# A helical minibinder against PHIKZ274

The binder covers a surface of PHIKZ274 made of several strands and their neighboring loops, where hydrophobic side chains lie among polar and charged ones. Nothing here is measured in a lab: structures and outcomes alike are computed predictions.

Target sequence: MREFRTGQYCITKIDIPHPKPNALTGPTYLTAGQQCQIIVYDPSKTPSTGIRKEGENFAMVYVEESALIADPSKPVPTL

Starting binder, 69 residues: MLNLSKKERAELERKSLLVQFTVIKLFHDLGISEERAGRIFNSIMRIVRRNAKRKSVDEFIRIFERMVQ

Here is the predicted structure of the unmutated complex.
């Protein structure tokens, strides 16, 4: 399993549910195959990885790192 | 300075990103709604921009505000 870093772009392997779904957002935050960005990574927590959908300012959803793969089209940032 | 070097701009962008991620995590951990987080953030950045005394700080604020529309 590849170790992730804050700021790294990833692609979802599975559908990621909204933590608080409603009629406007629907049940799914990201569909499988969508790009996201890692905001926080704490391997001592379950789920370990906070991600945001591209273009969102203050959103973050926690997922297990197994739900993600690195986006090979994007360099890993040095943060 | 009116123009930043490539290295200086990259460093400001890196710092801006780190601050953004810290703020996102903080608001999430405090349970602050995204809408309220946006209003609080904008108020704080307005104050910081008014008090910026150096060009590099002003450019950091400008980069940061662009990333957190």

The binder's first helix lies across the target's Ile39, Val40 and Met60 and reaches its terminal Leu79, while the second helix meets the target's Phe58 loop. Each mutant is made from, and compared with, the best design so far, called the template.

## Helix 1 and the Phe58 loop

Checked in silico, Gln20Glu looks like an upgrade in binding. Gln20, on helix 1, only grazes the target's Arg52, whereas Glu20 forms a salt bridge with it. The side chains are nearly the same size, so the added negative charge probably explains the gain. It comes even though the binder's His28 loses touch with the target's Tyr62, and its Glu34 with Phe58. This mutant becomes the template.

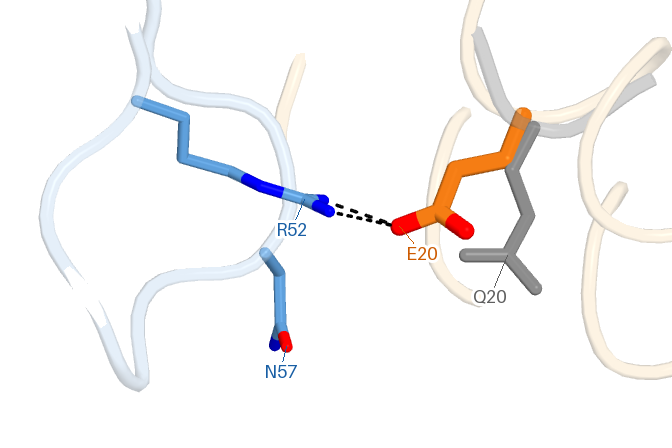
Gln20Glu near the target's Arg52 and Asn57, with the old side chain in gray, the new one in orange and target residues in blue. These views use one predicted model apiece and draw its polar contacts as dashes; a bond that most other predictions lack is treated as absent in the text.

Asp29Val is predicted to reduce binding sharply. Asp29, further along helix 1, only brushes the target's Tyr62, yet with valine there the binder has no reliable placement on the target. So faint a contact does not explain the loss. The template keeps Asp29.

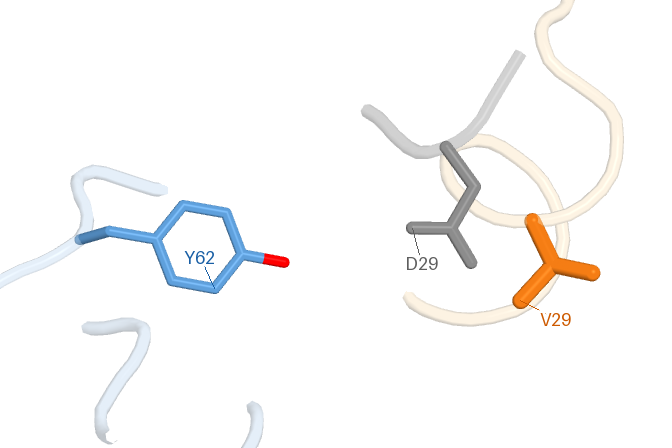
Asp29Val beside the target's Tyr62.

Phe41Gln renders the modelled binder less sticky toward the target. Phe41, on helix 2, rests against the target's Phe58, and the mutant yields no dependable complex. A flexible, polar amide is presumably a poor substitute for a ring beside that aromatic residue. The swap is dropped.

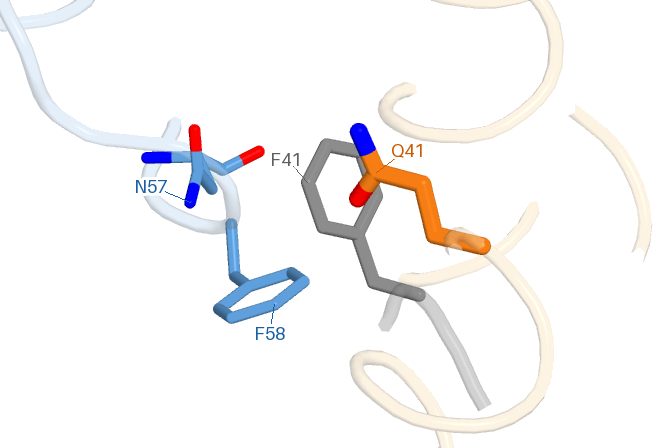
Phe41Gln with the target's Asn57 and Phe58.

With Asp29Ile, the binder is predicted to be far looser than the template. Again the light touch on the target's Tyr62 gives way to an uncertain binding mode. Valine and isoleucine both remove a charge and branch at the beta carbon, which helices tend to disfavor, so either property could be responsible. Asp29 stays.

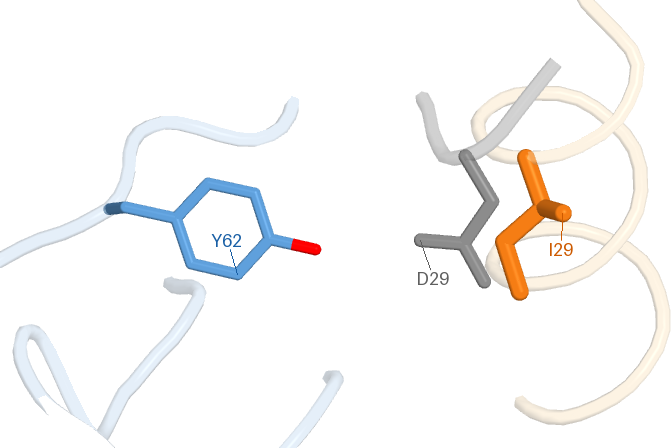
Asp29Ile beside the target's Tyr62.

The Glu20Ala/Ile24Val/Phe41Ile form is expected to grip the target much less tightly. In the template, Glu20 pairs with the target's Arg52, Ile24 on helix 1 nestles against Ile39, Phe58 and Met60, and Phe41 meets Phe58. The mutant gives up a charge, a methyl group and an aromatic ring at once, and cannot be placed with confidence. No single swap can be blamed, and none is kept.

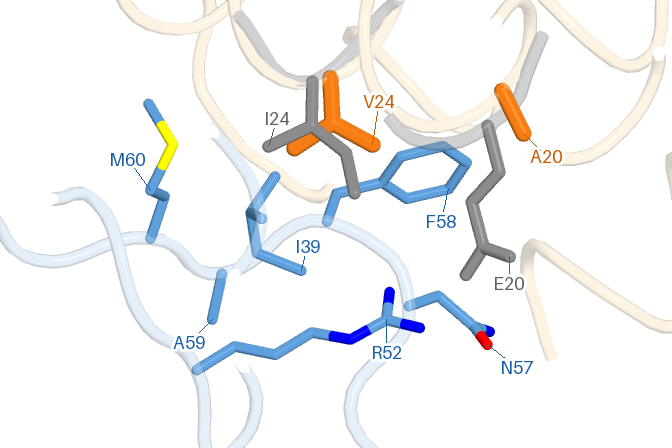
Ile24Val and Glu20Ala among the target's Ile39, Arg52, Asn57, Phe58, Ala59 and Met60.

## The strand face and its rim

Phe21Ile is predicted to leave the binder less able to bind. The ring of Phe21 reaches from helix 1 across the target's Thr6, Gly7, Gln37, Ile39 and Leu79, and with isoleucine no clear bound arrangement emerges. Glycine leaves room for a flat ring to lie close to the backbone, a fit that a shorter, branched side chain probably cannot copy. Phe21 remains.

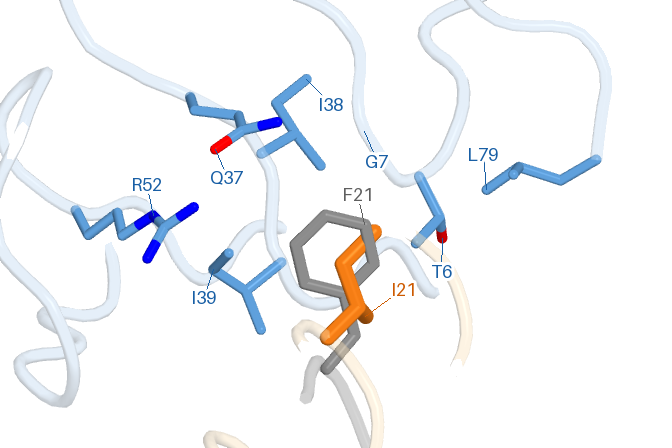
Phe21Ile over the target's Thr6, Gly7, Gln37, Ile38, Ile39, Arg52 and Leu79.

Glu20Lys computes as a downgrade in binding. It replaces the acidic partner of the target's Arg52 with another positive charge, and the binder's position becomes uncertain. Loss of the salt bridge, perhaps with added repulsion, is the likely cause. The template keeps Glu20.

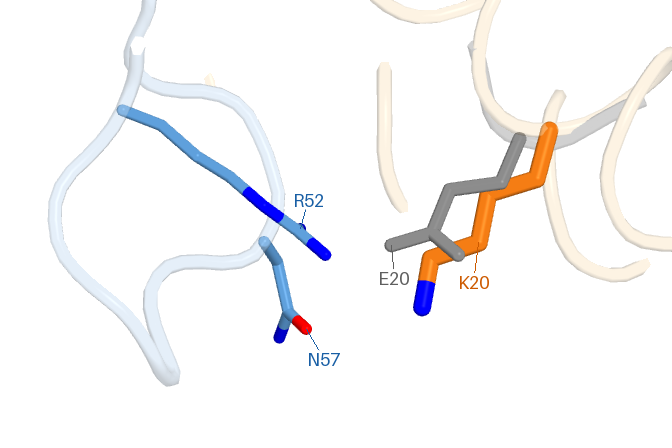
Glu20Lys near the target's Arg52 and Asn57.

Ala10Arg/Phe41Trp/Lys53Arg improves predicted binding relative to the template. Position 10 on helix 1 and position 53 on helix 2 make no lasting contact with the target before or after. Trp41 keeps the contact that phenylalanine has with the target's Phe58, and its larger ring system also reaches Asn57. That makes it the natural candidate for the gain, although this mutant alone cannot separate the swaps. All three enter the template.

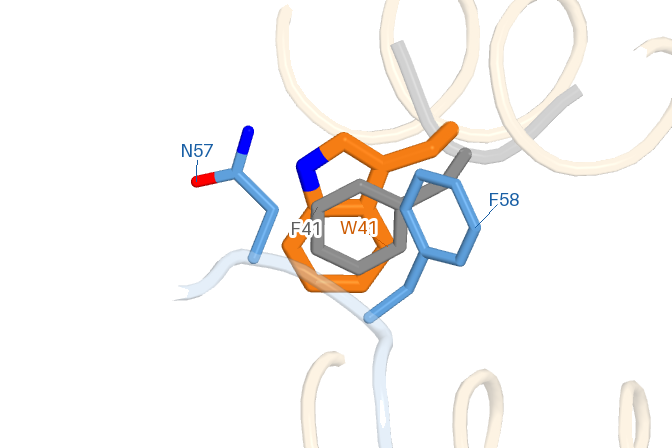
Phe41Trp with the target's Asn57 and Phe58.

Lys25Val makes the binder stickier toward the target in the model. In the current template, Lys25 on helix 1 leans only on the target's Val40, while Val25 meets both Val40 and Met60. A compact hydrophobic group plausibly suits these nonpolar neighbors better than a long chain with a charged tip. Val25 is carried forward.

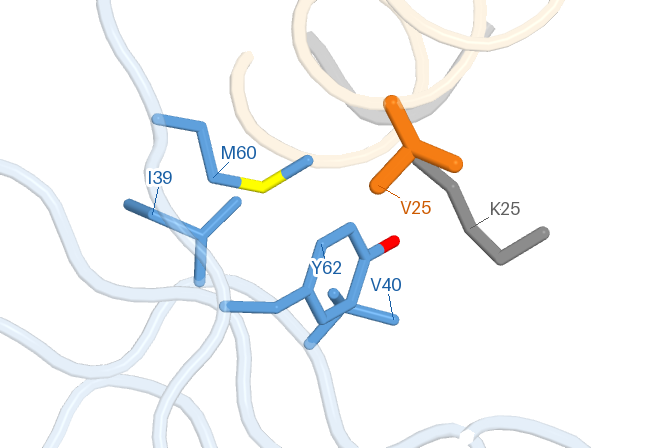
Lys25Val near the target's Ile39, Val40, Met60 and Tyr62.

Leu18Ala gives a binder predicted to be much looser than the template. Leu18, on helix 1, lies against the target's terminal Leu79, whereas alanine makes no steady contact with the target. Lost hydrophobic cover at this end of the interface is a reasonable explanation. Leu18 is retained.

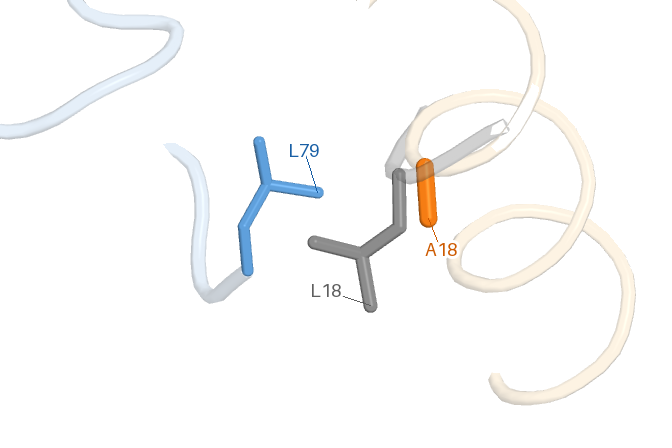
Leu18Ala beside the target's Leu79.

The Glu20Gln form is expected to hold the target far less tightly. Restoring the original neutral amide removes the salt bridge to the target's Arg52, and no trustworthy complex is found. Since this swap changes the charge while nearly preserving the shape, it supports the idea that the carboxylate is what matters. Glu20 stays.

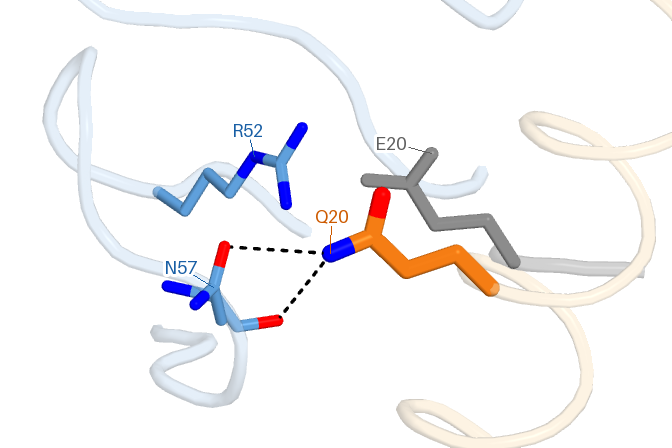
Glu20Gln near the target's Arg52 and Asn57.

## The connecting loop and the helix faces

Gly31Glu is predicted to leave the binder about as able to bind as before. Position 31 lies in the loop between the helices, and neither residue there engages the target steadily. Elsewhere, the binder's Leu18 loses the target's Leu79. Two other contacts present in this template also go: Asp29's salt bridge to the target's Lys45, and Glu34's renewed contact with Phe58. Why these losses cost so little is unclear, and they caution against explaining Leu18Ala by the Leu79 contact alone. The template keeps Gly31.

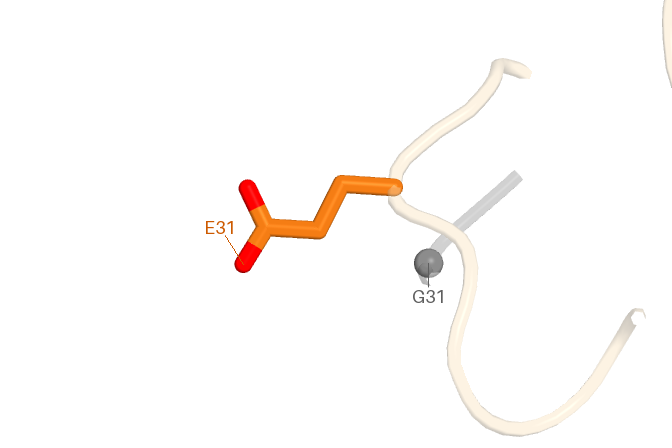
Gly31Glu, with no target residue close enough to be drawn.

In silico, Arg14Lys/Phe21Trp/His28Phe looks like a major downgrade in binding. All three sites are on helix 1: Arg14 rests on the target's Leu79, Phe21 covers the patch around Gly7, and His28 meets Met60. The mutant has no convincing placement. Tryptophan may be too bulky for the space Phe21 fills, but either other swap could be responsible. None is adopted.

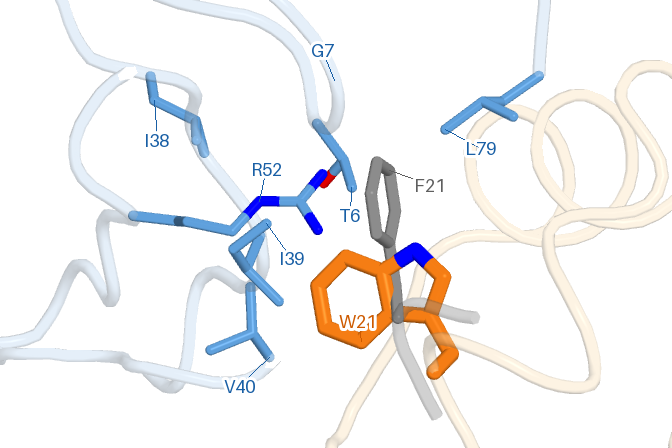
Phe21Trp laid onto the earlier design's pose, with the target's Thr6, Gly7, Ile38, Ile39, Val40, Arg52 and Leu79.

Ile24Thr greatly reduces predicted binding. In this template, Ile24 fits among the target's Ile39, Arg52, Phe58 and Met60, while Thr24 keeps only Ile39 and Phe58. Threonine is branched like isoleucine but smaller and polar, so it probably underfills the site and puts a hydroxyl in largely nonpolar surroundings. Ile24 stays.

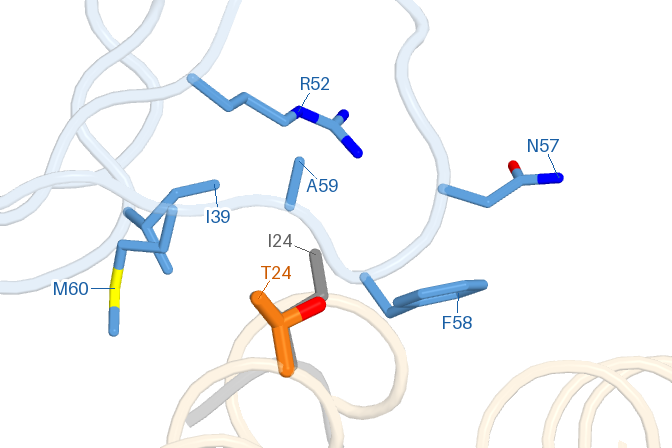
Ile24Thr among the target's Ile39, Arg52, Asn57, Phe58, Ala59 and Met60.

Phe27Tyr renders the modelled binder far less sticky. Both rings sit on helix 1 against the target's Phe58, so the contacts do not account for the drop. The added hydroxyl may be crowded or lack a hydrogen-bond partner, though that is conjecture. The template keeps Phe27.

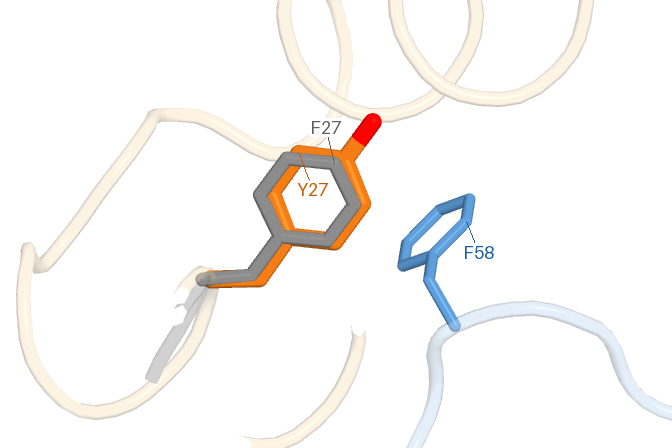
Phe27Tyr beside the target's Phe58.

With Trp41Phe, predicted binding is much looser than the template's. Trp41 spans the target's Asn57 and Phe58, and going back to the smaller ring leaves the binder without a reliable placement. Because Arg10 and Arg53 are still present, this mutant isolates the value of tryptophan in the current template and suggests that it drove the earlier gain. Trp41 is kept.

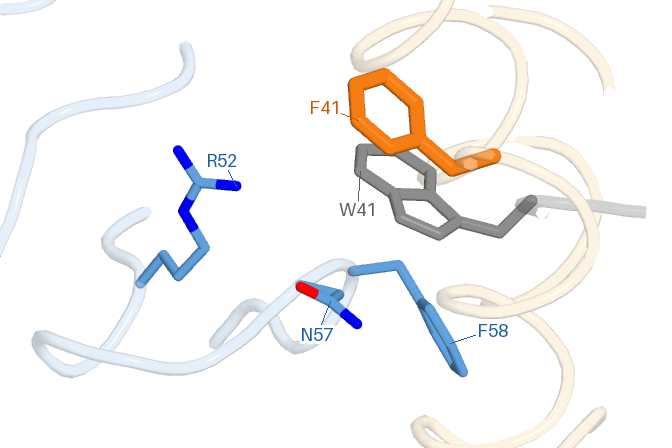
Trp41Phe laid onto the earlier design's pose, with the target's Arg52, Asn57 and Phe58.

## The whole interface

The best design overall is Ala10Arg/Gln20Glu/Lys25Val/Phe41Trp/Lys53Arg. It is predicted to bind far better than the starting binder, and its interface is modelled with confidence.

Final binder: MLNLSKKERRELERKSLLVEFTVIVLFHDLGISEERAGRIWNSIMRIVRRNARRKSVDEFIRIFERMVQ

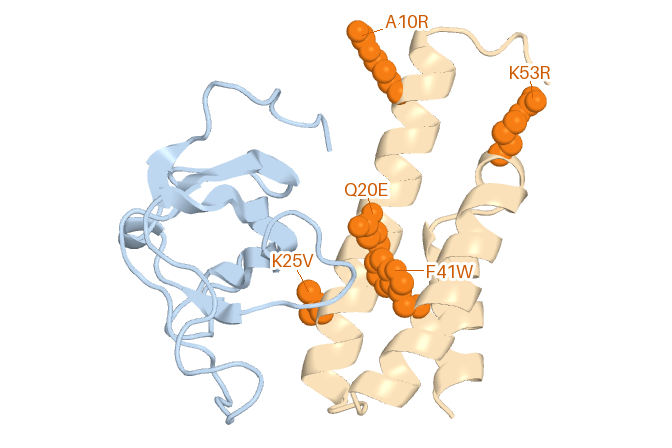
The final complex, with the target in pale blue, the binder in pale orange and side chains that differ from the start as orange spheres.

The predictions favor a hydrophobic face on helix 1 with an acidic partner, Glu20, for the target's Arg52. That face has Phe21 over the Gly7 patch, Ile24 between Ile39, Phe58 and Met60, and a compact Val25 against Val40 and Met60. Around the target's Phe58, they favor Phe27 and the large ring of Trp41, which also reaches Asn57. At the edges, they favor Leu18 beside the target's Leu79 and Asp29, which pairs with Lys45 in the final model. The binder's Arg10 and Arg53 have no demonstrated role.

The swaps to avoid, by these predictions, are a neutral or positive residue at binder position 20, smaller side chains at 18, 21, 24 or 41, branched hydrophobic residues at 29, and even a single added hydroxyl on the ring at 27.